# Shaping a nanobody against FlhA

The starting design is a 118-residue nanobody that sits along an exposed strand of the flagellar biosynthesis protein FlhA, from Gammaproteobacteria. All structures and binding changes here are computed, not measured in the lab.

Target sequence: MPVITLIPELEQILHQTMQASGGESAGIEPGLAERLQTSLSQATQEQELKGEPAVLLTSGVLRSTLAKFVKNTIPSLRVLSYQEIPDEKQIRIVQAVGN

Starting nanobody: QVQLVESGGGLVQAGGSLRLSCAASRSDISGLSVGWYRQAPGKQRELVADILKSGATLYADSVKGRFTIARDNAKNTAYLQMNSLKPEDTAVYYCNAIDKERGSEQLWGQGTQVTVSS

Backbone model:
């Protein structure tokens, strides 16, 4: 299964933001939100050009917030948590976002 | 603070193999995901492989089929077996441990150099 991930530093920033805002995506700093949107949109488009599914794999605490964040703007991007991966499954990382 | 210590890096000819180790002191990493990242000069750091606490594994496309990640929770250690090495695999390799459920408690090693000669 091909997946897009977030680099650990970006995931940590998002976790800190979610703790401060009570889980609302509107709490994401606008500049970061724009870069995240752009990066995820580009990664999604690359997967579509290959004819492969676009899946963002993220931590459990970010899953619903990130799913809401992309719902209207990148509707073809699925968001899953690491906890939703079956035990012992092998996953292929096609890209890590957040530079 | 708990730190991760990488070992097993070095110089190897193309087609060769290396086994990297990532050992933690004082903290049990069995509840964490352990990943390997690499960074070549002038390039961005990239995720190479990750093993979740459940045993699920993730691999970058560039290394799948050549590299194998494993963990030994009794030894509080994770391993990256690197086979069929290519000059493109030359980089500093870092291990990372993180609670993927919470996205917190990140631990990093200081890195080990891997150099693959042609």
């Amino acid at each position: 299964m091909p997946v897009i991930t977030l680099i650990p530093e970006l995931e940590q920033i998002l976790h800190q933001t979610m703790q401060a805002s009570g889980g609302e995506s509107a709490g994401i700093e606008p500049g970061l939100a724009e870069r995240l949107q752009t990066s995820l949109s580009q990664a999604t488009q690359e997967q579509e050009l290959k004819g492969e599914p676009a899946v963002l794999l993220t931590s459990g605490v970010l899953r619903s917030t990130l799913a809401k964040f992309v719902k209207n703007t990148i509707p073809s991007l699925r968001v899953l948590s690491y906890q939703e991966i079956p035990d012992e499954k092998q996953i292929r990382i096609v890209q890590a976002v957040g530079n | 603070q708990v730190q991760l210590v990488e070992s097993g890096g070095g110089l190897v000819q193309a087609g060769g193999s290396l086994r990297l180790s990532c050992a933690a002191s004082r903290s049990d990493i069995s509840g964490l995901s352990v990943g390997w990242y690499r960074q070549a000069p002038g390039k961005q750091r990239e995720l190479v492989a990750d093993i979740l606490k459940s045993g699920a594994t993730l691999y970058a496309d560039s290394v799948k089929g050549r590299f194998t990640i494993a963990r030994d929770n009794a030894k509080n250690t994770a391993y990256l077996q690197m086979n069929s090495l290519k000059p493109e695999d030359t980089a500093v390799y870092y291990c990372n441990a993180i609670d993927k459920e919470r996205g917190s408690e990140q631990l990093w090693g200081q890195g080990t150099q891997v150099t693959v000669s042609s």

Numbering runs sequentially along each chain, not by an antibody scheme. The binder's T57, Y59 and D61 pair backbone to backbone with target K89, I91 and I93, while its L47 and L58 cover the isoleucines. Framework residues Y37 and R45 meet target P8 and E9, and CDR3 reaches target Y82 and Q83. Each round edits the template, meaning the best design so far.

## The strand pairing and the loops beside it

Round 1 makes two CDR2 edits, S54R and Y59L, and the model expects improved binding. S54 only grazes the target, whereas R54 forms a salt bridge with target D87. L59 keeps the tyrosine's backbone bonds to target I91 and I93. The new contact is a plausible cause, though neither edit is tested alone. Both enter the template.

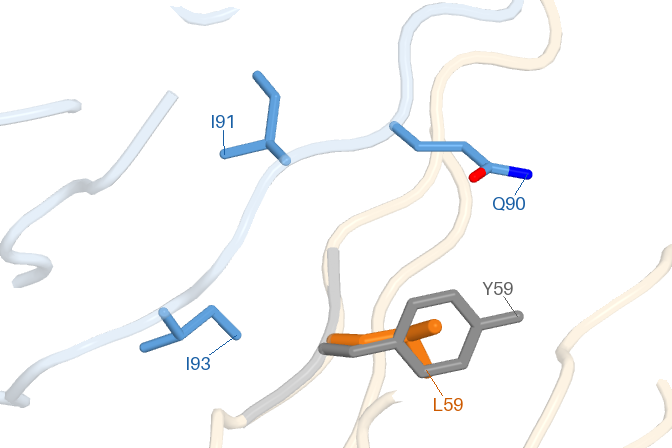
Y59L beside target Q90, I91 and I93, with the old side chain gray, the new one orange and target residues blue. Each close-up shows one of several predicted models, with close polar atoms joined by dashes; the text counts only contacts that most of the models share.

Round 2 tries E101Y in CDR3, and computed affinity is on par with the template, which stays. The tyrosine still rests on target Q83, but loses the hydrogen bond to it and shows backbone bonds to target G60 and V61, apparently an even trade.

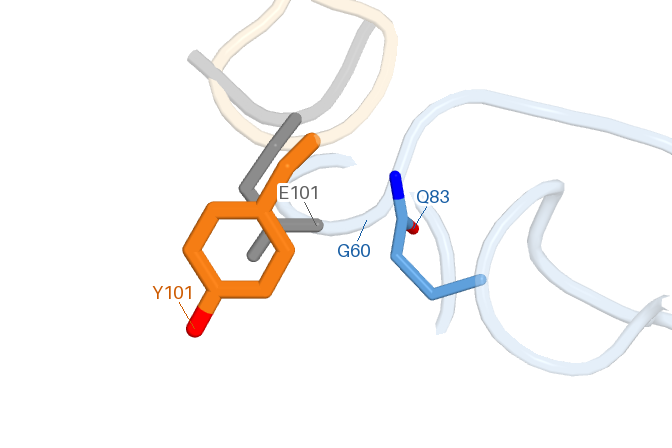
E101Y with target G60 and Q83.

In round 3, the CDR2 variant G55V is predicted to lose much of its affinity. G55 just brushes target E88, and the valine variant cannot be placed reliably. Glycine may allow a backbone shape or close fit that a branched side chain cannot.

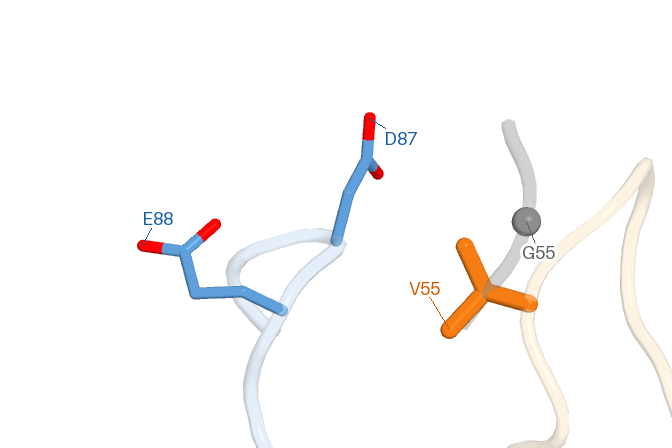
G55V near target D87 and E88.

Round 4 pairs L52F in CDR2 with R102M in CDR3, and modelled binding is severely impaired. L52 leans on target Y82, and phenylalanine also reaches target L57, I85 and I91. Binder residue 102 only skims target V61 either way. The contacts don't explain the loss, and neither edit can be singled out.

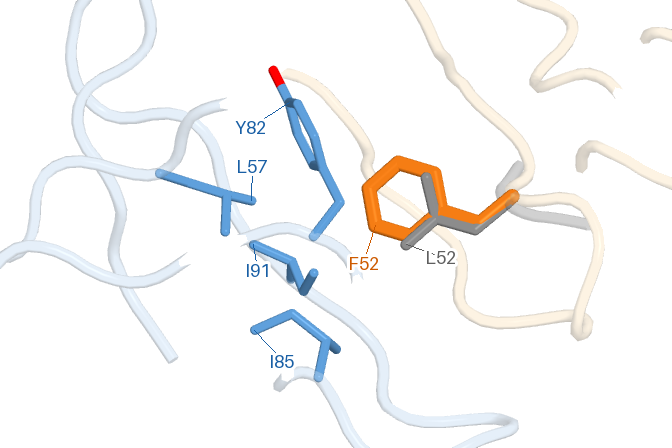
L52F among target L57, Y82, I85 and I91.

Carrying T57V and L58Y in round 5, the binder is expected to bind far more weakly. It shifts on the target, and its residues 57 and 59 lose their backbone bonds. Y58 lies against target I93, Q95 and A96, where L58 covered I91 and I93. One or both side chains probably disturb the alignment of the paired strands.

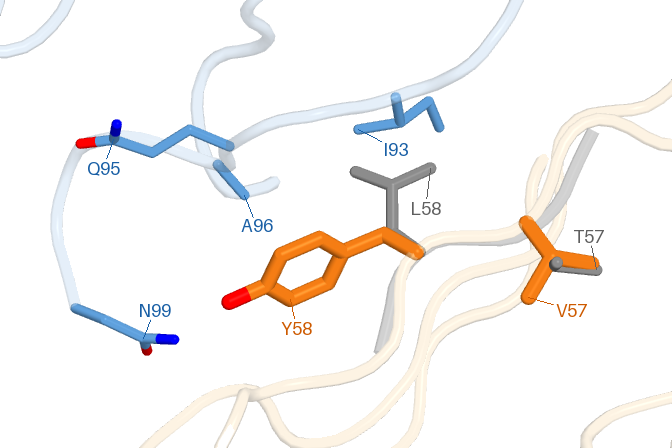
T57V and L58Y with target I93, Q95, A96 and N99, the old binder overlaid on the new pose.

## In and around the CDR2 turn

Given A56G in round 6, the model expects diminished binding. A56 lightly touches target I85 through K89, while glycine brushes only E88 and K89. Binder L52 gains contact with target I85, but losing the methyl group may loosen the turn.

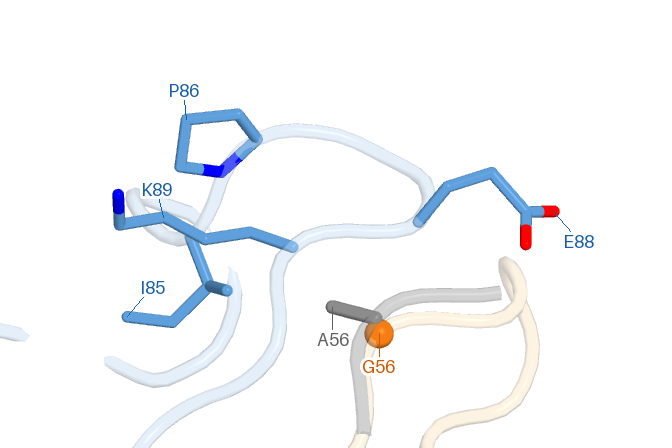
A56G beside target I85, P86, E88 and K89.

Round 7 brings L59K, and predicted affinity matches the template, so leucine stays. Lysine makes the same backbone bonds to target I91 and I93. This position seems to work through its main chain, leaving some freedom in the side chain.

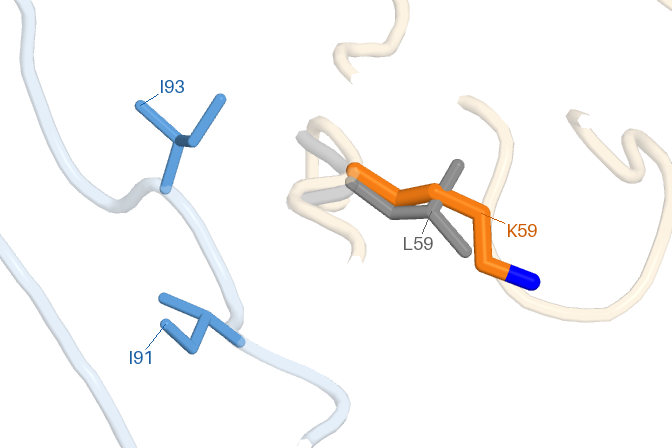
L59K with target I91 and I93.

The A56P variant of round 8 is predicted to lose affinity. Alanine's light contacts along the target loop shrink to a touch on D87. Binder T57 loses its bond to target K89, and binder R54 stops resting on target D87 and bonds to the backbone of target Y82. Proline's rigid ring probably reshapes the turn, so alanine may offer a useful balance of size and flexibility.

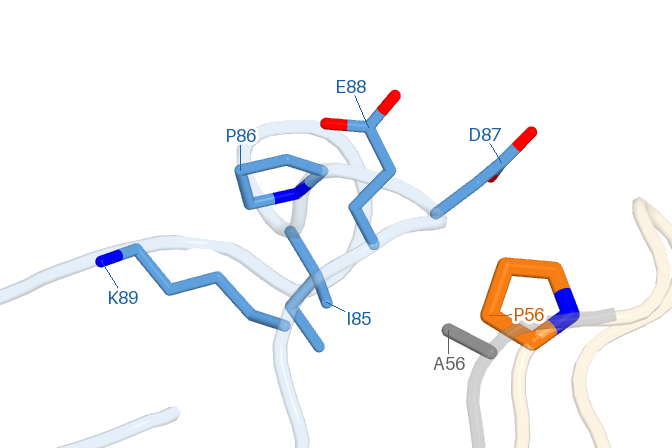
A56P along the target stretch from I85 to K89.

Under L52W and G55E in round 9, computed binding is badly impaired. In the template, L52 meets target Y82 and G55 sits near target E88, but the variant finds no dependable placement. Tryptophan's bulk, an acid beside an acidic loop, or simply the loss of glycine could be responsible.

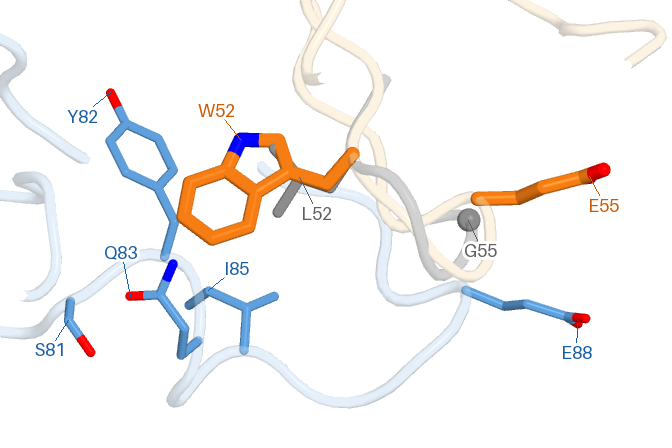
L52W and G55E laid onto the earlier pose, with target S81, Y82, Q83, I85 and E88.

## Around target Y82 and D87

With K100V in CDR3, round 10's binder is expected to be far weaker than the template. K100 lies against target Y82 and shares a backbone bond with target G60, while the variant yields no trustworthy arrangement. Short, branched valine may lack the reach to cover the ring, or may distort the loop.

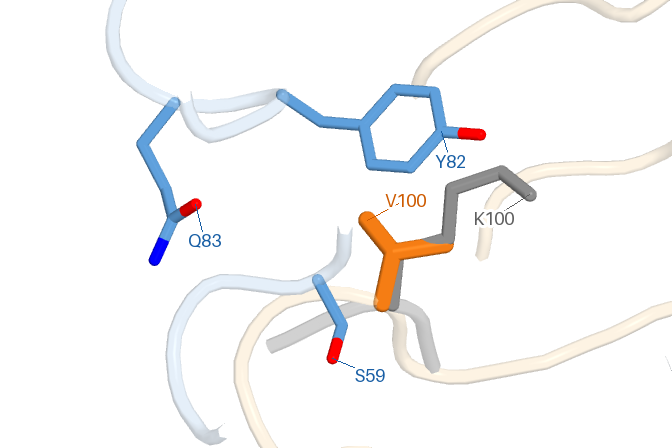
K100V near target S59, Y82 and Q83.

Given R54N in round 11, the model expects unaltered binding. Asparagine gives up the salt bridge but stays against target D87, hydrogen bonding to it and to the backbone at target I85 and E88. These neutral bonds seem to compensate. The template keeps R54.

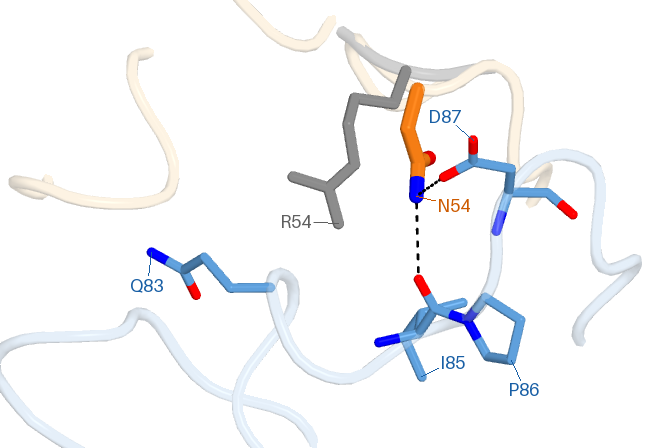
R54N with target Q83, I85, P86 and D87.

Round 12 makes K100R, and computed affinity improves over the template. Arginine keeps lysine's contacts with target G60 and Y82, adding a hydrogen bond to that tyrosine and a salt bridge with target E11. Its long stem and broad, charged tip probably serve both neighbours at once, as valine could not. R100 joins the template.

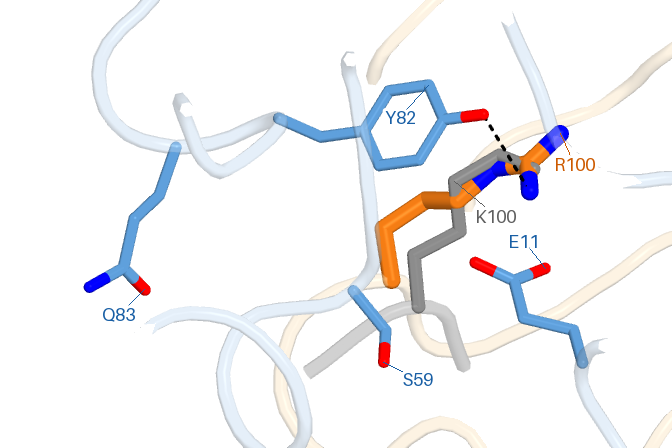
K100R among target E11, S59, Y82 and Q83.

In round 13, the R102K variant is predicted to keep the template's affinity. Both residues bond to target H15 through their own backbone, which may be why the swap matters little. R102 stays.

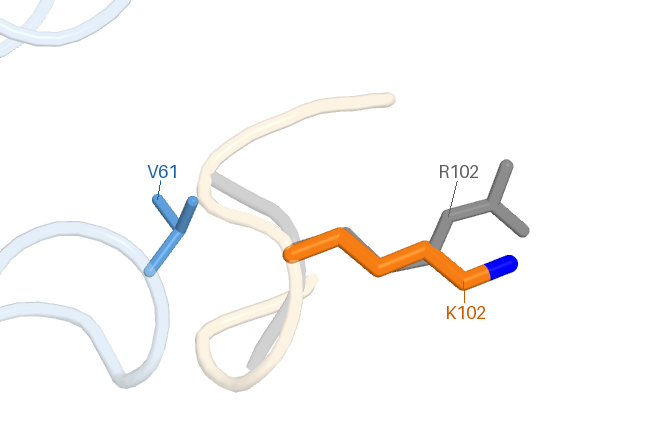
R102K near target V61.

Under R54K in round 14, modelled binding is preserved. Lysine rests against target D87 without arginine's salt bridge. Together with the asparagine result, this suggests the bridge itself is dispensable. The template is unchanged.

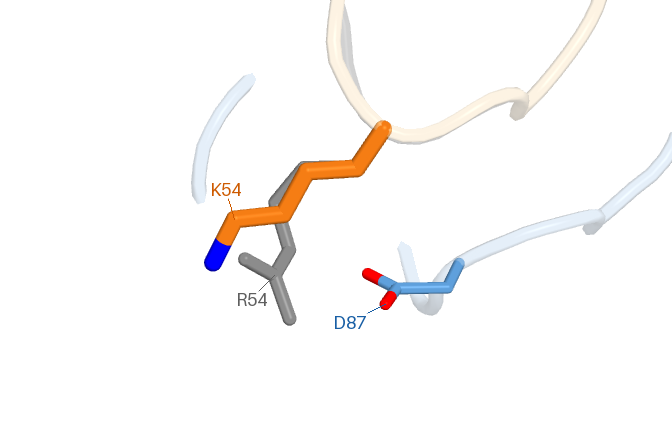
R54K beside target D87.

## The helical patch and the CDR2 turn

Carrying G103L in CDR3, round 15's binder is predicted to bind better. Glycine hardly reaches target H15 and S59, whereas leucine nestles among target E11, H15, S59, V61 and L62. Its neighbours adjust: R100 loses its bridge to target E11 but gains a backbone bond to target S59, E101 moves its hydrogen bond to the backbone of target Q83, and R102 releases target H15. Burying a hydrophobic side chain plausibly outweighs the lost bonds. L103 enters the template.

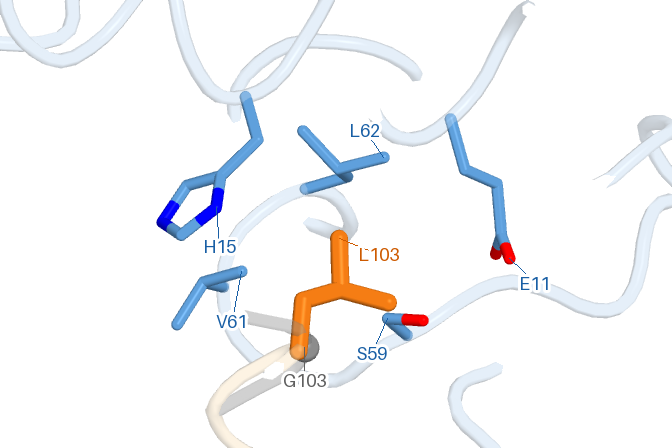
G103L with target E11, H15, S59, V61 and L62.

Given G55I in round 16, the model expects greatly diminished binding. Where glycine skimmed target E88, isoleucine meets target I91 in a shifted pose. Binder R100 picks up contacts with target L6, P8 and E11, but framework residues Y37, R45 and L47 lose theirs with target P8, E9 and I93. As with valine, the turn seems unable to take a side chain in its original position.

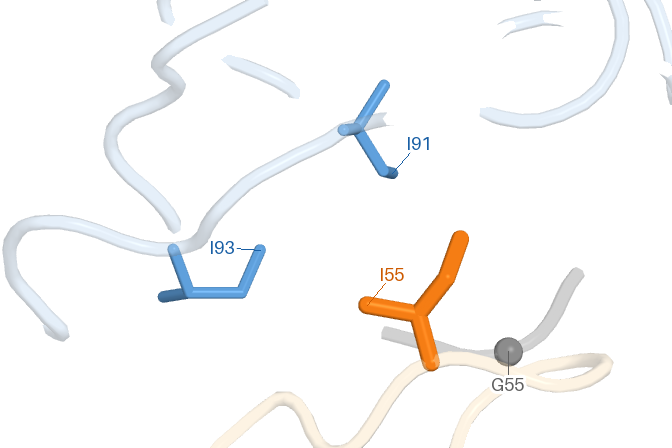
G55I with target I91 and I93, the old binder overlaid on the new pose.

Round 17 tries L103E, and computed affinity declines. Glutamate still contacts target E11, H15 and S59, but leaves the hydrophobic V61 and L62 and brings its negative charge close to E11. Binder R100 and E101 also lose hydrogen bonds. Repulsion and poorer packing probably both contribute, and leucine stays.

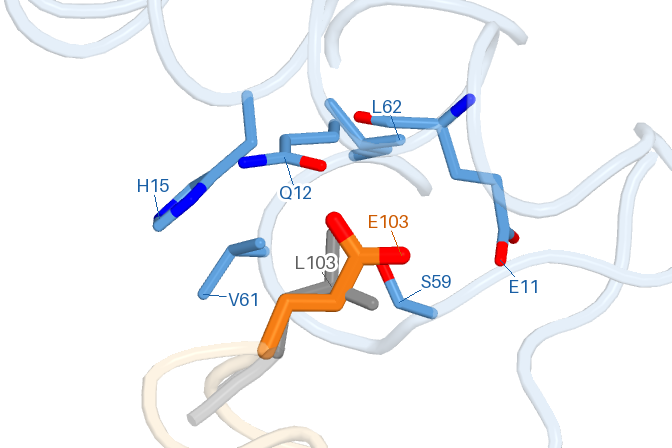
L103E among target E11, Q12, H15, S59, V61 and L62.

## The whole interface

The best design is the template from round 15. It carries S54R, Y59L, K100R and G103L, has a confidently modelled interface, and is predicted to bind far better than the start.

Final nanobody: QVQLVESGGGLVQAGGSLRLSCAASRSDISGLSVGWYRQAPGKQRELVADILKRGATLLADSVKGRFTIARDNAKNTAYLQMNSLKPEDTAVYYCNAIDRERLSEQLWGQGTQVTVSS

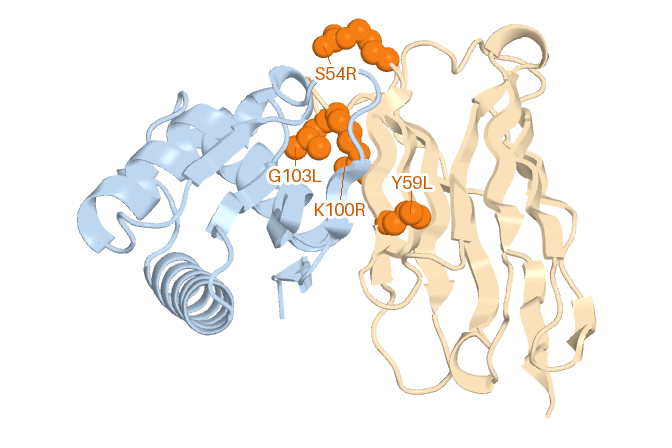
The final complex, with the target pale blue, the binder pale orange and side chains that differ from the start as orange spheres.

The predictions favor a binder whose residues 57, 59 and 61 pair with the target's backbone from K89 to I93. Around that pairing, binder L47 and L58 cover the target's isoleucines, while Y37, R45 and D61 meet target P8, E9 and R92.

In CDR3, they favor arginine at 100, long enough to lie on target Y82 and bond to it, and hydrophobic leucine at 103 against target V61 and L62. Binder position 54 accepts arginine, lysine or asparagine against target D87, and positions 59, 101 and 102 tolerate the single swaps tried.

The predictions argue against replacing the binder's G55, putting glycine or proline at 56, valine at 100, or an acid at 103. Larger aromatics at 52 and 58 also look risky, though each appears only alongside another edit.